A protein surface that mixes oily side chains with charges of both signs poses an awkward chemical problem. A binder has to cover the nonpolar parts, yet every polar group it covers along the way loses water and needs a new partner. The surface in this case was a largely helical face, bordered by loops, on a sensory transduction regulator from Oscillospiraceae, and the binder was a nanobody of 114 residues.

The target sequence was: MLSSTRQFTDAMDNKGIKYEYKGTTDSGKDVVVLRYTCENISTLTLQFFFDEDCKSVAIRMFDLVKFPESKLPTMLAAINQQNARFRFVKFVIDTNDHTVQAEADVAFRSHDVGDICLEYVSRCINICDDAYPELMKALWG

The nanobody started as: QVQLVESGGGLVQVGGSLRLSCVVSGSIDSINVMGWYRQAPGKRREMVADIYSDDSTDYAGSVKGRFTISRDNAKKTSYLQMNNVKPEDTGVYYCRLLMLTPYWGQGTQVTVSS

A model of the two together, with the target as the first chain:
């Protein structure tokens, strides 16, 4: 377990937050997964990919919305509107599987990795759940 | 255990100002998001403003530049300063505290009269 990953898991343990440590990827990144029931999203999965150098983390929320290929132009416009609305967390379309995902990338400059990551848990939940109704409205009308 | 009480709602003239307050009773985690949401008749509840633990803020586009969220951690209170109000700002305003789960106030009515 990388030192940055341990700072996050220690912070979550101290607050009684449930998570799963998934181990290390082929590229040497540590993976931590959290799941939340939100107001609009029934299950939001947050995946934290800690870089081997302990200087940054990639946060990913995959598969927020799945849509048919014919809706691609509509959904591109929809995520652009949400990206103009919110700071810190951005929406991206995976054109291979026609899904909307959310992304955040955080750089660390100090020993407070745990607090920064907990703050981003809140930002990711809040922004994804606030955007979700607008994304679904664009999809289904 | 955790309870949120809004105050400061009421009738306000178009172009006027109003300040909403939300007092939290109970324990607040150091990592939290305080926010204000609103619901107009026949519409879903929508985000108005959020303030994060580092005092950074997000706003709905329709209120940006007119509304300001702030908070006083010593008083466990968040504030929504509503300036230059418009008829579309009419609705029930709810405060929210997010500490991994959301806590909601019961709402306070704001009515913008022409």
């Amino acid at each position: 377990m990388l030192s940055s990953t341990r700072q996050f898991t220690d912070a979550m343990d101290n607050k009684g937050i449930k998570y799963e440590y998934k181990g290390t990827t082929d590229s040497g990144k540590d993976v931590v997964v959290l799941r939340y029931t939100c107001e609009n999203i029934s299950t939001l999965t947050l995946q934290f990919f800690f870089d081997e150098d302990c200087k940054s983390v990639a946060i990913r929320m995959f598969d927020l919305v799945k849509f048919p290929e014919s809706k691609l132009p509509t959904m591109l416009a929809a995520i652009n509107q949400q990206n103009a609305r919110f700071r810190f967390v951005k929406f991206v379309i995976d054109t291979n599987d026609h899904t909307v995902q959310a992304e955040a990338d955080v750089a660390f400059r100090s020993h407070d990795v745990g607090d920064i990551c907990l703050e981003y848990v809140s930002r990711c939940i809040n922004i994804c759940d606030d955007a979700y109704p607008e994304l679904m409205k664009a999809l289904w009308g | 255990q955790v309870q949120l009480v809004e105050s400061g709602g009421g009738l306000v003239q178009v172009g006027g100002s109003l300040r909403l307050s939300c007092v939290v009773s109970g324990s607040i985690d150091s990592i939290n998001v305080m926010g204000w949401y609103r619901q107009a008749p026949g519409k879903r509840r929508e985000m108005v403003a959020d303030i994060y633990s580092d005092d950074s803020t997000d706003y709905a586009g329709s209120v940006k530049g007119r509304f300001t969220i702030s908070r006083d951690n010593a008083k466990k209170t968040s504030y929504l300063q509503m300036n230059n109000v418009k008829p579309e700002d009419t609705g029930v305003y709810y405060c929210r505290l997010l500490m991994l789960t959301p806590y909601w106030g019961q709402g306070t009515q704001v009515t913008v009269s022409s």

Residues are numbered sequentially along each chain, not by an antibody scheme. All the structures and binding outcomes here were computed, and none was measured.

In the starting model, the binder's CDR loops lay against the target helix running through Leu118, Arg123, Asn126 and Asp130, while its framework arginines, Arg44 and Arg45, paired with the target's Glu134 and Glu39. Each mutant carried one substitution and was compared with the template, meaning the best design up to that point.

Carrying Tyr52→Thr in CDR2, the binder was predicted to bind less well than the template. The tyrosine had rested against the target's Arg123, and with threonine the model found no reliable way to seat the binder. An aromatic ring offers an arginine a broad surface, which the short threonine probably could not replace. Tyr52 stayed.

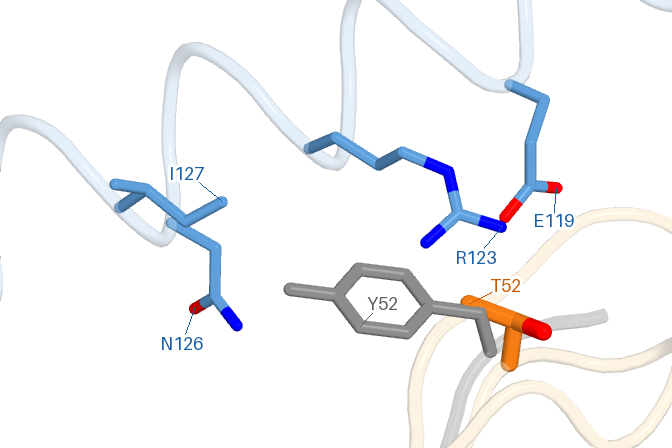
Tyr52→Thr laid onto the template's pose, with the old side chain gray, the new one orange, and the target's Glu119, Arg123, Asn126 and Ile127 blue. Here and below, any dashes link polar atoms that lie close in one sampled model; the description keeps to bonds found in a majority of the models.

Swapping in Leu100→Val in CDR3 made the nanobody a stronger predicted binder. Leucine had touched only the target's Ile17. Valine kept that contact, added Tyr36 and Val121, and used its backbone to hydrogen-bond to the target's Ser122. The smaller side chain thus touched more, perhaps because it let the loop settle closer to this nonpolar patch. This mutant became the template.

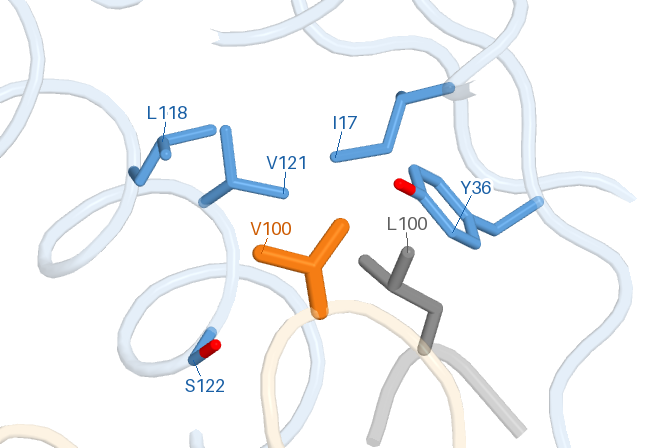
Leu100→Val with the target's Ile17, Tyr36, Leu118, Val121 and Ser122.

With Leu98→Gln, also in CDR3, the binder's modelled grip was far worse. Leucine had lain against the target's Ser122, whereas the glutamine mutant had no trustworthy placement. One possible reason was the cost of taking an amide out of water without a good partner for it. Leucine was kept.

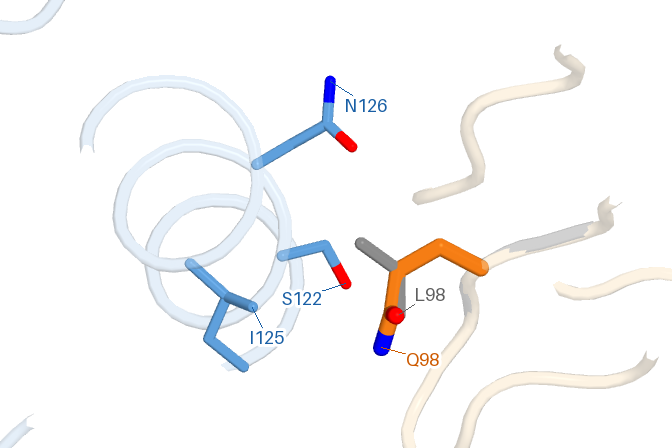
Leu98→Gln laid onto the template's pose, near the target's Ser122, Ile125 and Asn126.

Carrying Asp58→Glu in CDR2, the binder was impaired in predicted binding. The aspartate had touched the target's Phe86 while sitting near the like charge of its Asp130. Glutamate kept Phe86, reached Ile127 and was no longer close to that charge. On paper this looked helpful, so the contacts did not explain the loss. The template was unchanged.

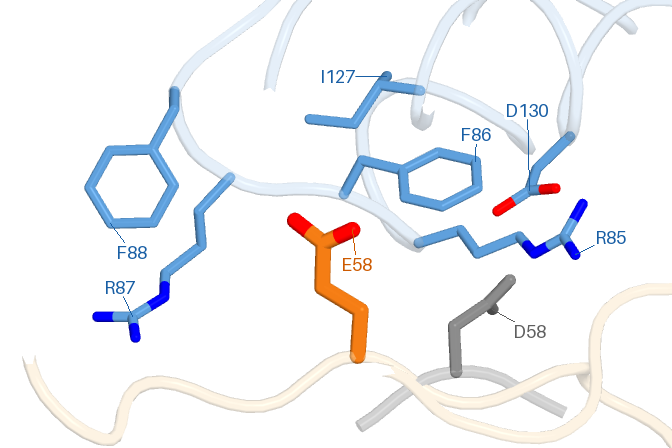
Asp58→Glu among the target's Arg85, Phe86, Arg87, Phe88, Ile127 and Asp130.

Swapping in Asp29→Tyr in CDR1 left a much weaker binder, by the model's account. Asp29 had formed a salt bridge with the target's Lys15, and the mutant could not be positioned with any certainty. A neutral ring cannot replace an ion pair, although its bulk may also have been to blame. The aspartate remained.

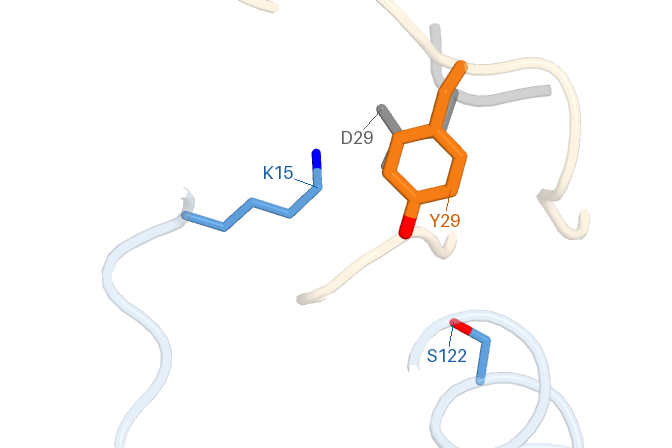
Asp29→Tyr laid onto the template's pose, with the target's Lys15 and Ser122.

With Leu98→Ile, the binder was expected to grip the target far worse. In place of leucine's contact with the target's Ser122, there was no dependable bound arrangement. Isoleucine has the same atoms as leucine and is just as oily, but it branches nearer the backbone, which suggested that shape mattered here as well as polarity. Leucine stayed.

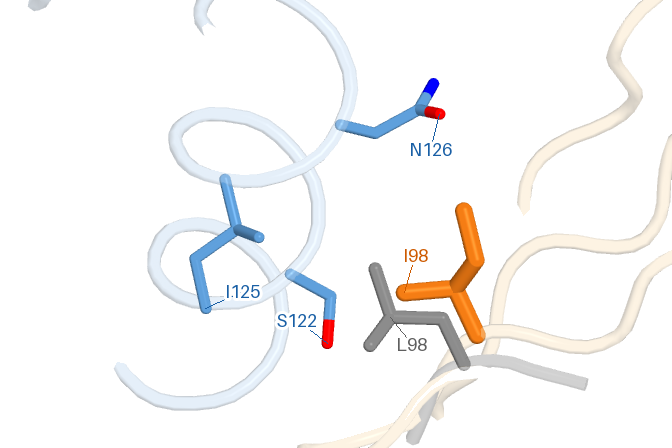
Leu98→Ile beside the target's Ser122, Ile125 and Asn126.

Carrying Val33→Ile in CDR1, the binder was improved in predicted binding. Valine had only grazed the target's Asn126, while isoleucine settled against both Asn126 and Ser122. The extra carbon seemed to close a gap over the helix, showing how even polar residues can offer surface to a nonpolar side chain. Elsewhere, the binder's Tyr37 gained contact with the target's Glu39, and its Val100 lost touch with Tyr36. The template now held Ile33 and Val100.

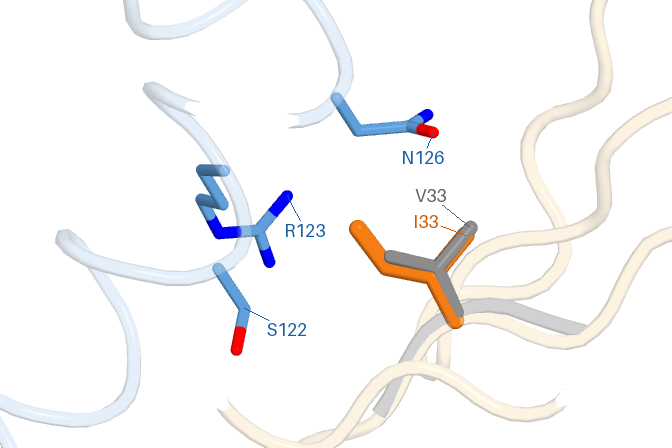
Val33→Ile with the target's Ser122, Arg123 and Asn126.

Swapping in Leu98→Trp gave a far weaker predicted binder. In this template the leucine nestled against the target's Ser122, Ile125 and Asn126, and with tryptophan the model could not settle on a complex. The rigid double ring was probably too large for that space, and it was not carried forward.

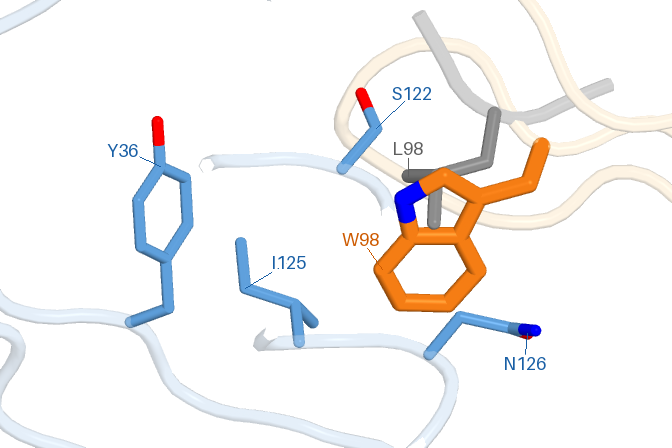
Leu98→Trp near the target's Tyr36, Ser122, Ile125 and Asn126.

With Leu98→Thr, the computed grip was much poorer. Leucine's fit against the same target residues again gave way to an uncertain placement. Threonine is shorter, more polar and branched like isoleucine, so it may have been unable to cover that stretch of helix. The template stood.

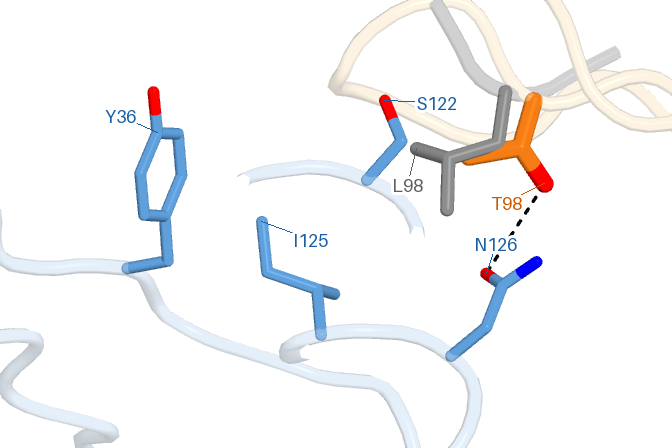
Leu98→Thr near the target's Tyr36, Ser122, Ile125 and Asn126.

Carrying Leu98→Tyr, the binder was severely impaired in modelled binding. No credible docking emerged to replace leucine's contacts with the target's Ser122, Ile125 and Asn126. Larger, smaller, polar and isomeric side chains had all fared badly, which pointed to a need for leucine's particular outline, whether to fit the helix or to shape CDR3. Leu98 was retained.

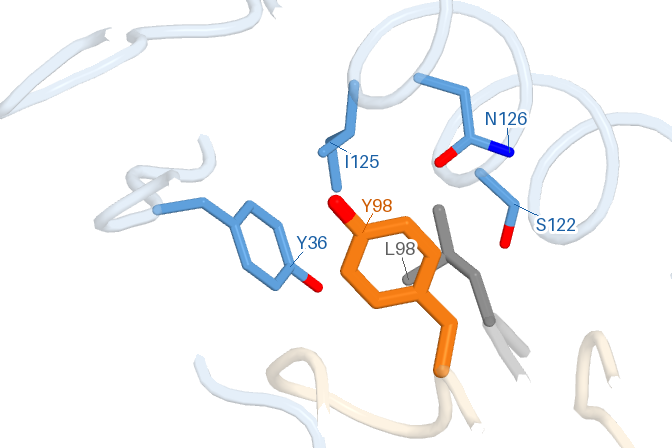
Leu98→Tyr near the target's Tyr36, Ser122, Ile125 and Asn126.

Swapping in Ser56→Tyr in CDR2 produced a far stronger predicted binder. The serine had touched the target's Phe88 and Arg123 in the starting model, but in the current template it had no lasting partner. Tyrosine reached a target loop, hydrogen-bonding to the backbone of Arg85 and lying against Arg87. It likely suited that loop because it combines reach, a flat face for an arginine and a hydroxyl for an exposed peptide group. The binder's Val100 also regained the target's Tyr36. Tyr56 joined Ile33 and Val100 in the template.

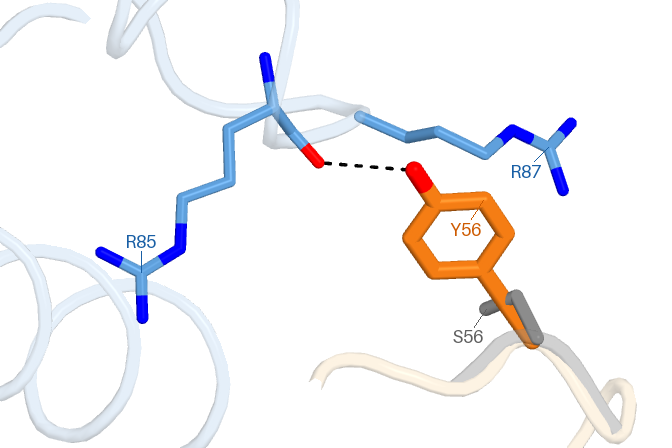
Ser56→Tyr with the target's Arg85 and Arg87.

With Val100→Met, the binder was predicted to hold the target far less well. Methionine still touched the target's Ile17, Leu118 and Val121 and kept the backbone hydrogen bond to Ser122, but it traded packing against Tyr36 for a backbone hydrogen bond to that residue. So modest a change hardly accounted for the size of the loss. Still, leucine and methionine had both done worse than valine, suggesting that the patch preferred something compact. Valine stayed.

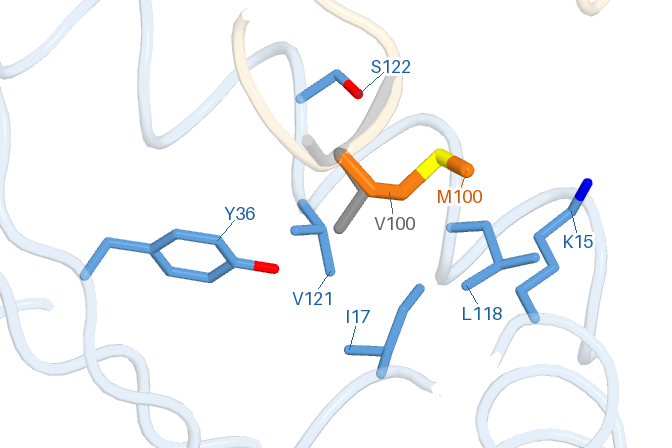
Val100→Met among the target's Lys15, Ile17, Tyr36, Leu118, Val121 and Ser122.

Carrying Arg96→Asn in CDR3, the binder was greatly impaired in computed binding. Arginine had hydrogen-bonded to the target's Asn126, whereas asparagine made no consistent contact. An amide can form hydrogen bonds too, but this one was presumably too short to cross the gap, and it also removed a positive charge. Arg96 was kept.

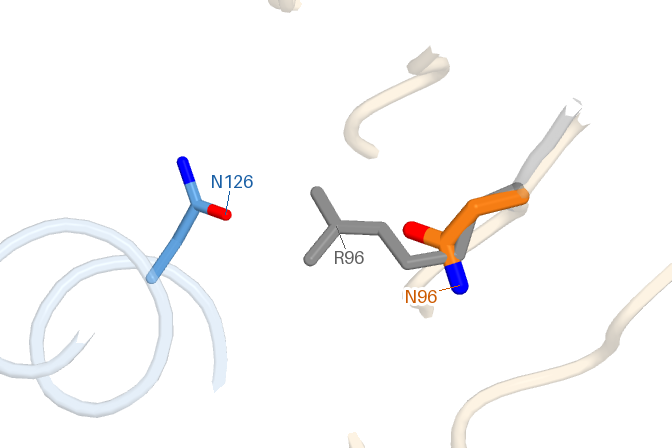
Arg96→Asn with the target's Asn126.

Swapping in Leu98→Gln, this time on the template containing Ile33 and Tyr56, left a weaker predicted binder. Leucine had sat firmly against the target's Ser122 and Asn126, while glutamine only brushed those residues and Ile125. The binder's Met99 gained a backbone hydrogen bond to Ser122, evidently not enough to compensate. The loss was milder than before, perhaps because the rest of the interface now held the binder in place. Leucine again remained.

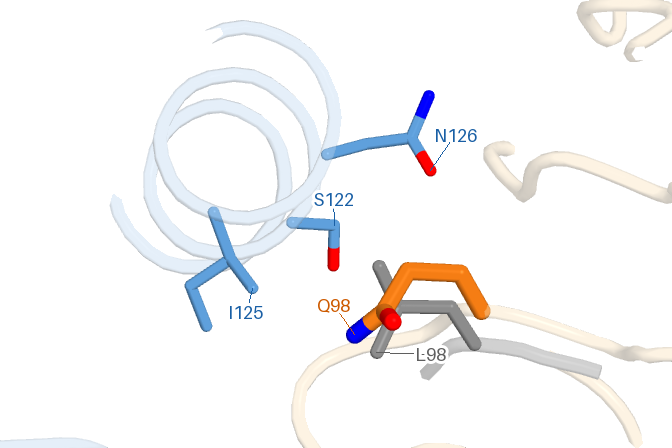
Leu98→Gln beside the target's Ser122, Ile125 and Asn126.

With Ile33→Met, the modelled grip became far worse. Methionine left the target's Ser122 and Asn126 and touched Glu119 instead. The binder's Ser53 gained hydrogen bonds to the target's Glu119 and Arg123, but its Asp29 lost the salt bridge to Lys15, Ile31 lost Glu119, and Arg96 lost Asn126. The long, unbranched chain apparently shifted the interface, where isoleucine had simply filled a space that valine left open. Ile33 stayed.

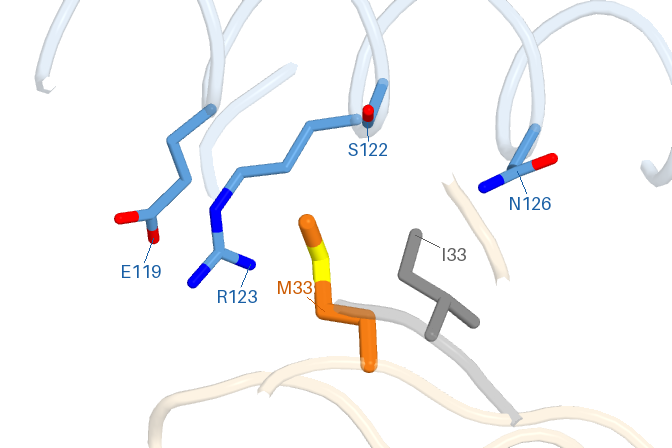
Ile33→Met with the target's Glu119, Ser122, Arg123 and Asn126.

Carrying Asp58→Gly, the binder was badly impaired in predicted binding. In this template the aspartate lay against the target's Arg85 and Phe86 and formed a salt bridge with Arg85, though it was still near Asp130. With glycine, the model gave no convincing complex. Losing the ion pair and packing, and perhaps loosening the backbone, seemed to outweigh any relief from repulsion. The aspartate was retained.

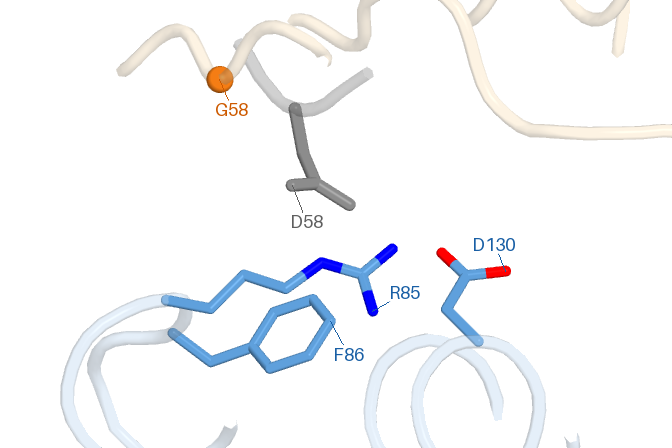
Asp58→Gly near the target's Arg85, Phe86 and Asp130.

Swapping in Asp58→Glu on this same template made the nanobody a far weaker predicted binder. Glutamate preserved the contacts with the target's Arg85 and Phe86, including the salt bridge, and avoided Asp130. The binder's Tyr52 even gained contact with the target's Arg123, and its Asp54 a salt bridge to it. Once more the contacts offered no explanation, although the setbacks with both glutamate and glycine hinted that aspartate's exact length mattered. The template did not change.

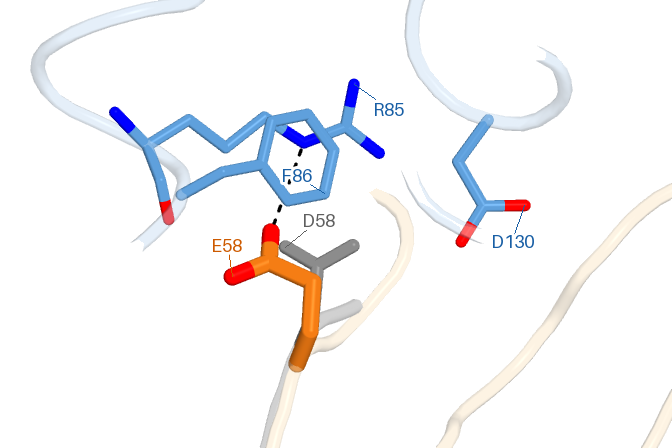
Asp58→Glu near the target's Arg85, Phe86 and Asp130.

The best design overall therefore combined Val33→Ile, Ser56→Tyr and Leu100→Val. It was predicted to bind far better than the starting nanobody, and its interface was modelled with confidence.

Its sequence was: QVQLVESGGGLVQVGGSLRLSCVVSGSIDSINIMGWYRQAPGKRREMVADIYSDDYTDYAGSVKGRFTISRDNAKKTSYLQMNNVKPEDTGVYYCRLLMVTPYWGQGTQVTVSS

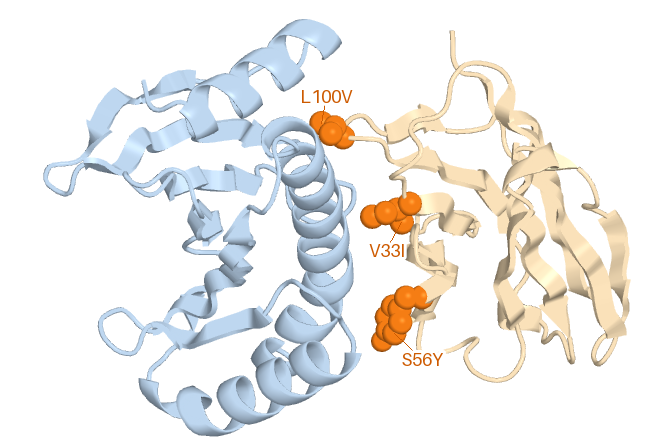
The whole final complex, with the target pale blue, the binder pale orange, and the side chains that differ from the start shown as orange spheres.

Taken together, the predictions favored closely fitted aliphatic side chains along the target's helix. That meant isoleucine at binder position 33 and leucine at 98, both against the target's Ser122 and Asn126, and a compact valine at 100 on the patch formed by Ile17, Tyr36, Leu118 and Val121.

Around that core, they favored polar groups with the reach to meet a partner. The binder's Arg96 and Tyr52 both hydrogen-bonded to the target's Asn126 in the final model, and its Asp29 paired with Lys15. At the target loop holding Arg85, Phe86 and Arg87, the preference was for a tyrosine at binder position 56, whose arrival brought the largest predicted gain, and a short acid at 58. The binder's framework also gathered around the target's Glu39, but those positions were never varied.

The predictions argued against longer, flexible chains at binder positions 33 and 100, against shortening 52 or 96, and against trading the acid at 29 for a ring. They also discouraged every replacement tried for Leu98 or Asp58, even isoleucine for the leucine and glutamate for the aspartate. On this target, they favored a side chain of the right length and branching over one that merely belonged to the same chemical class.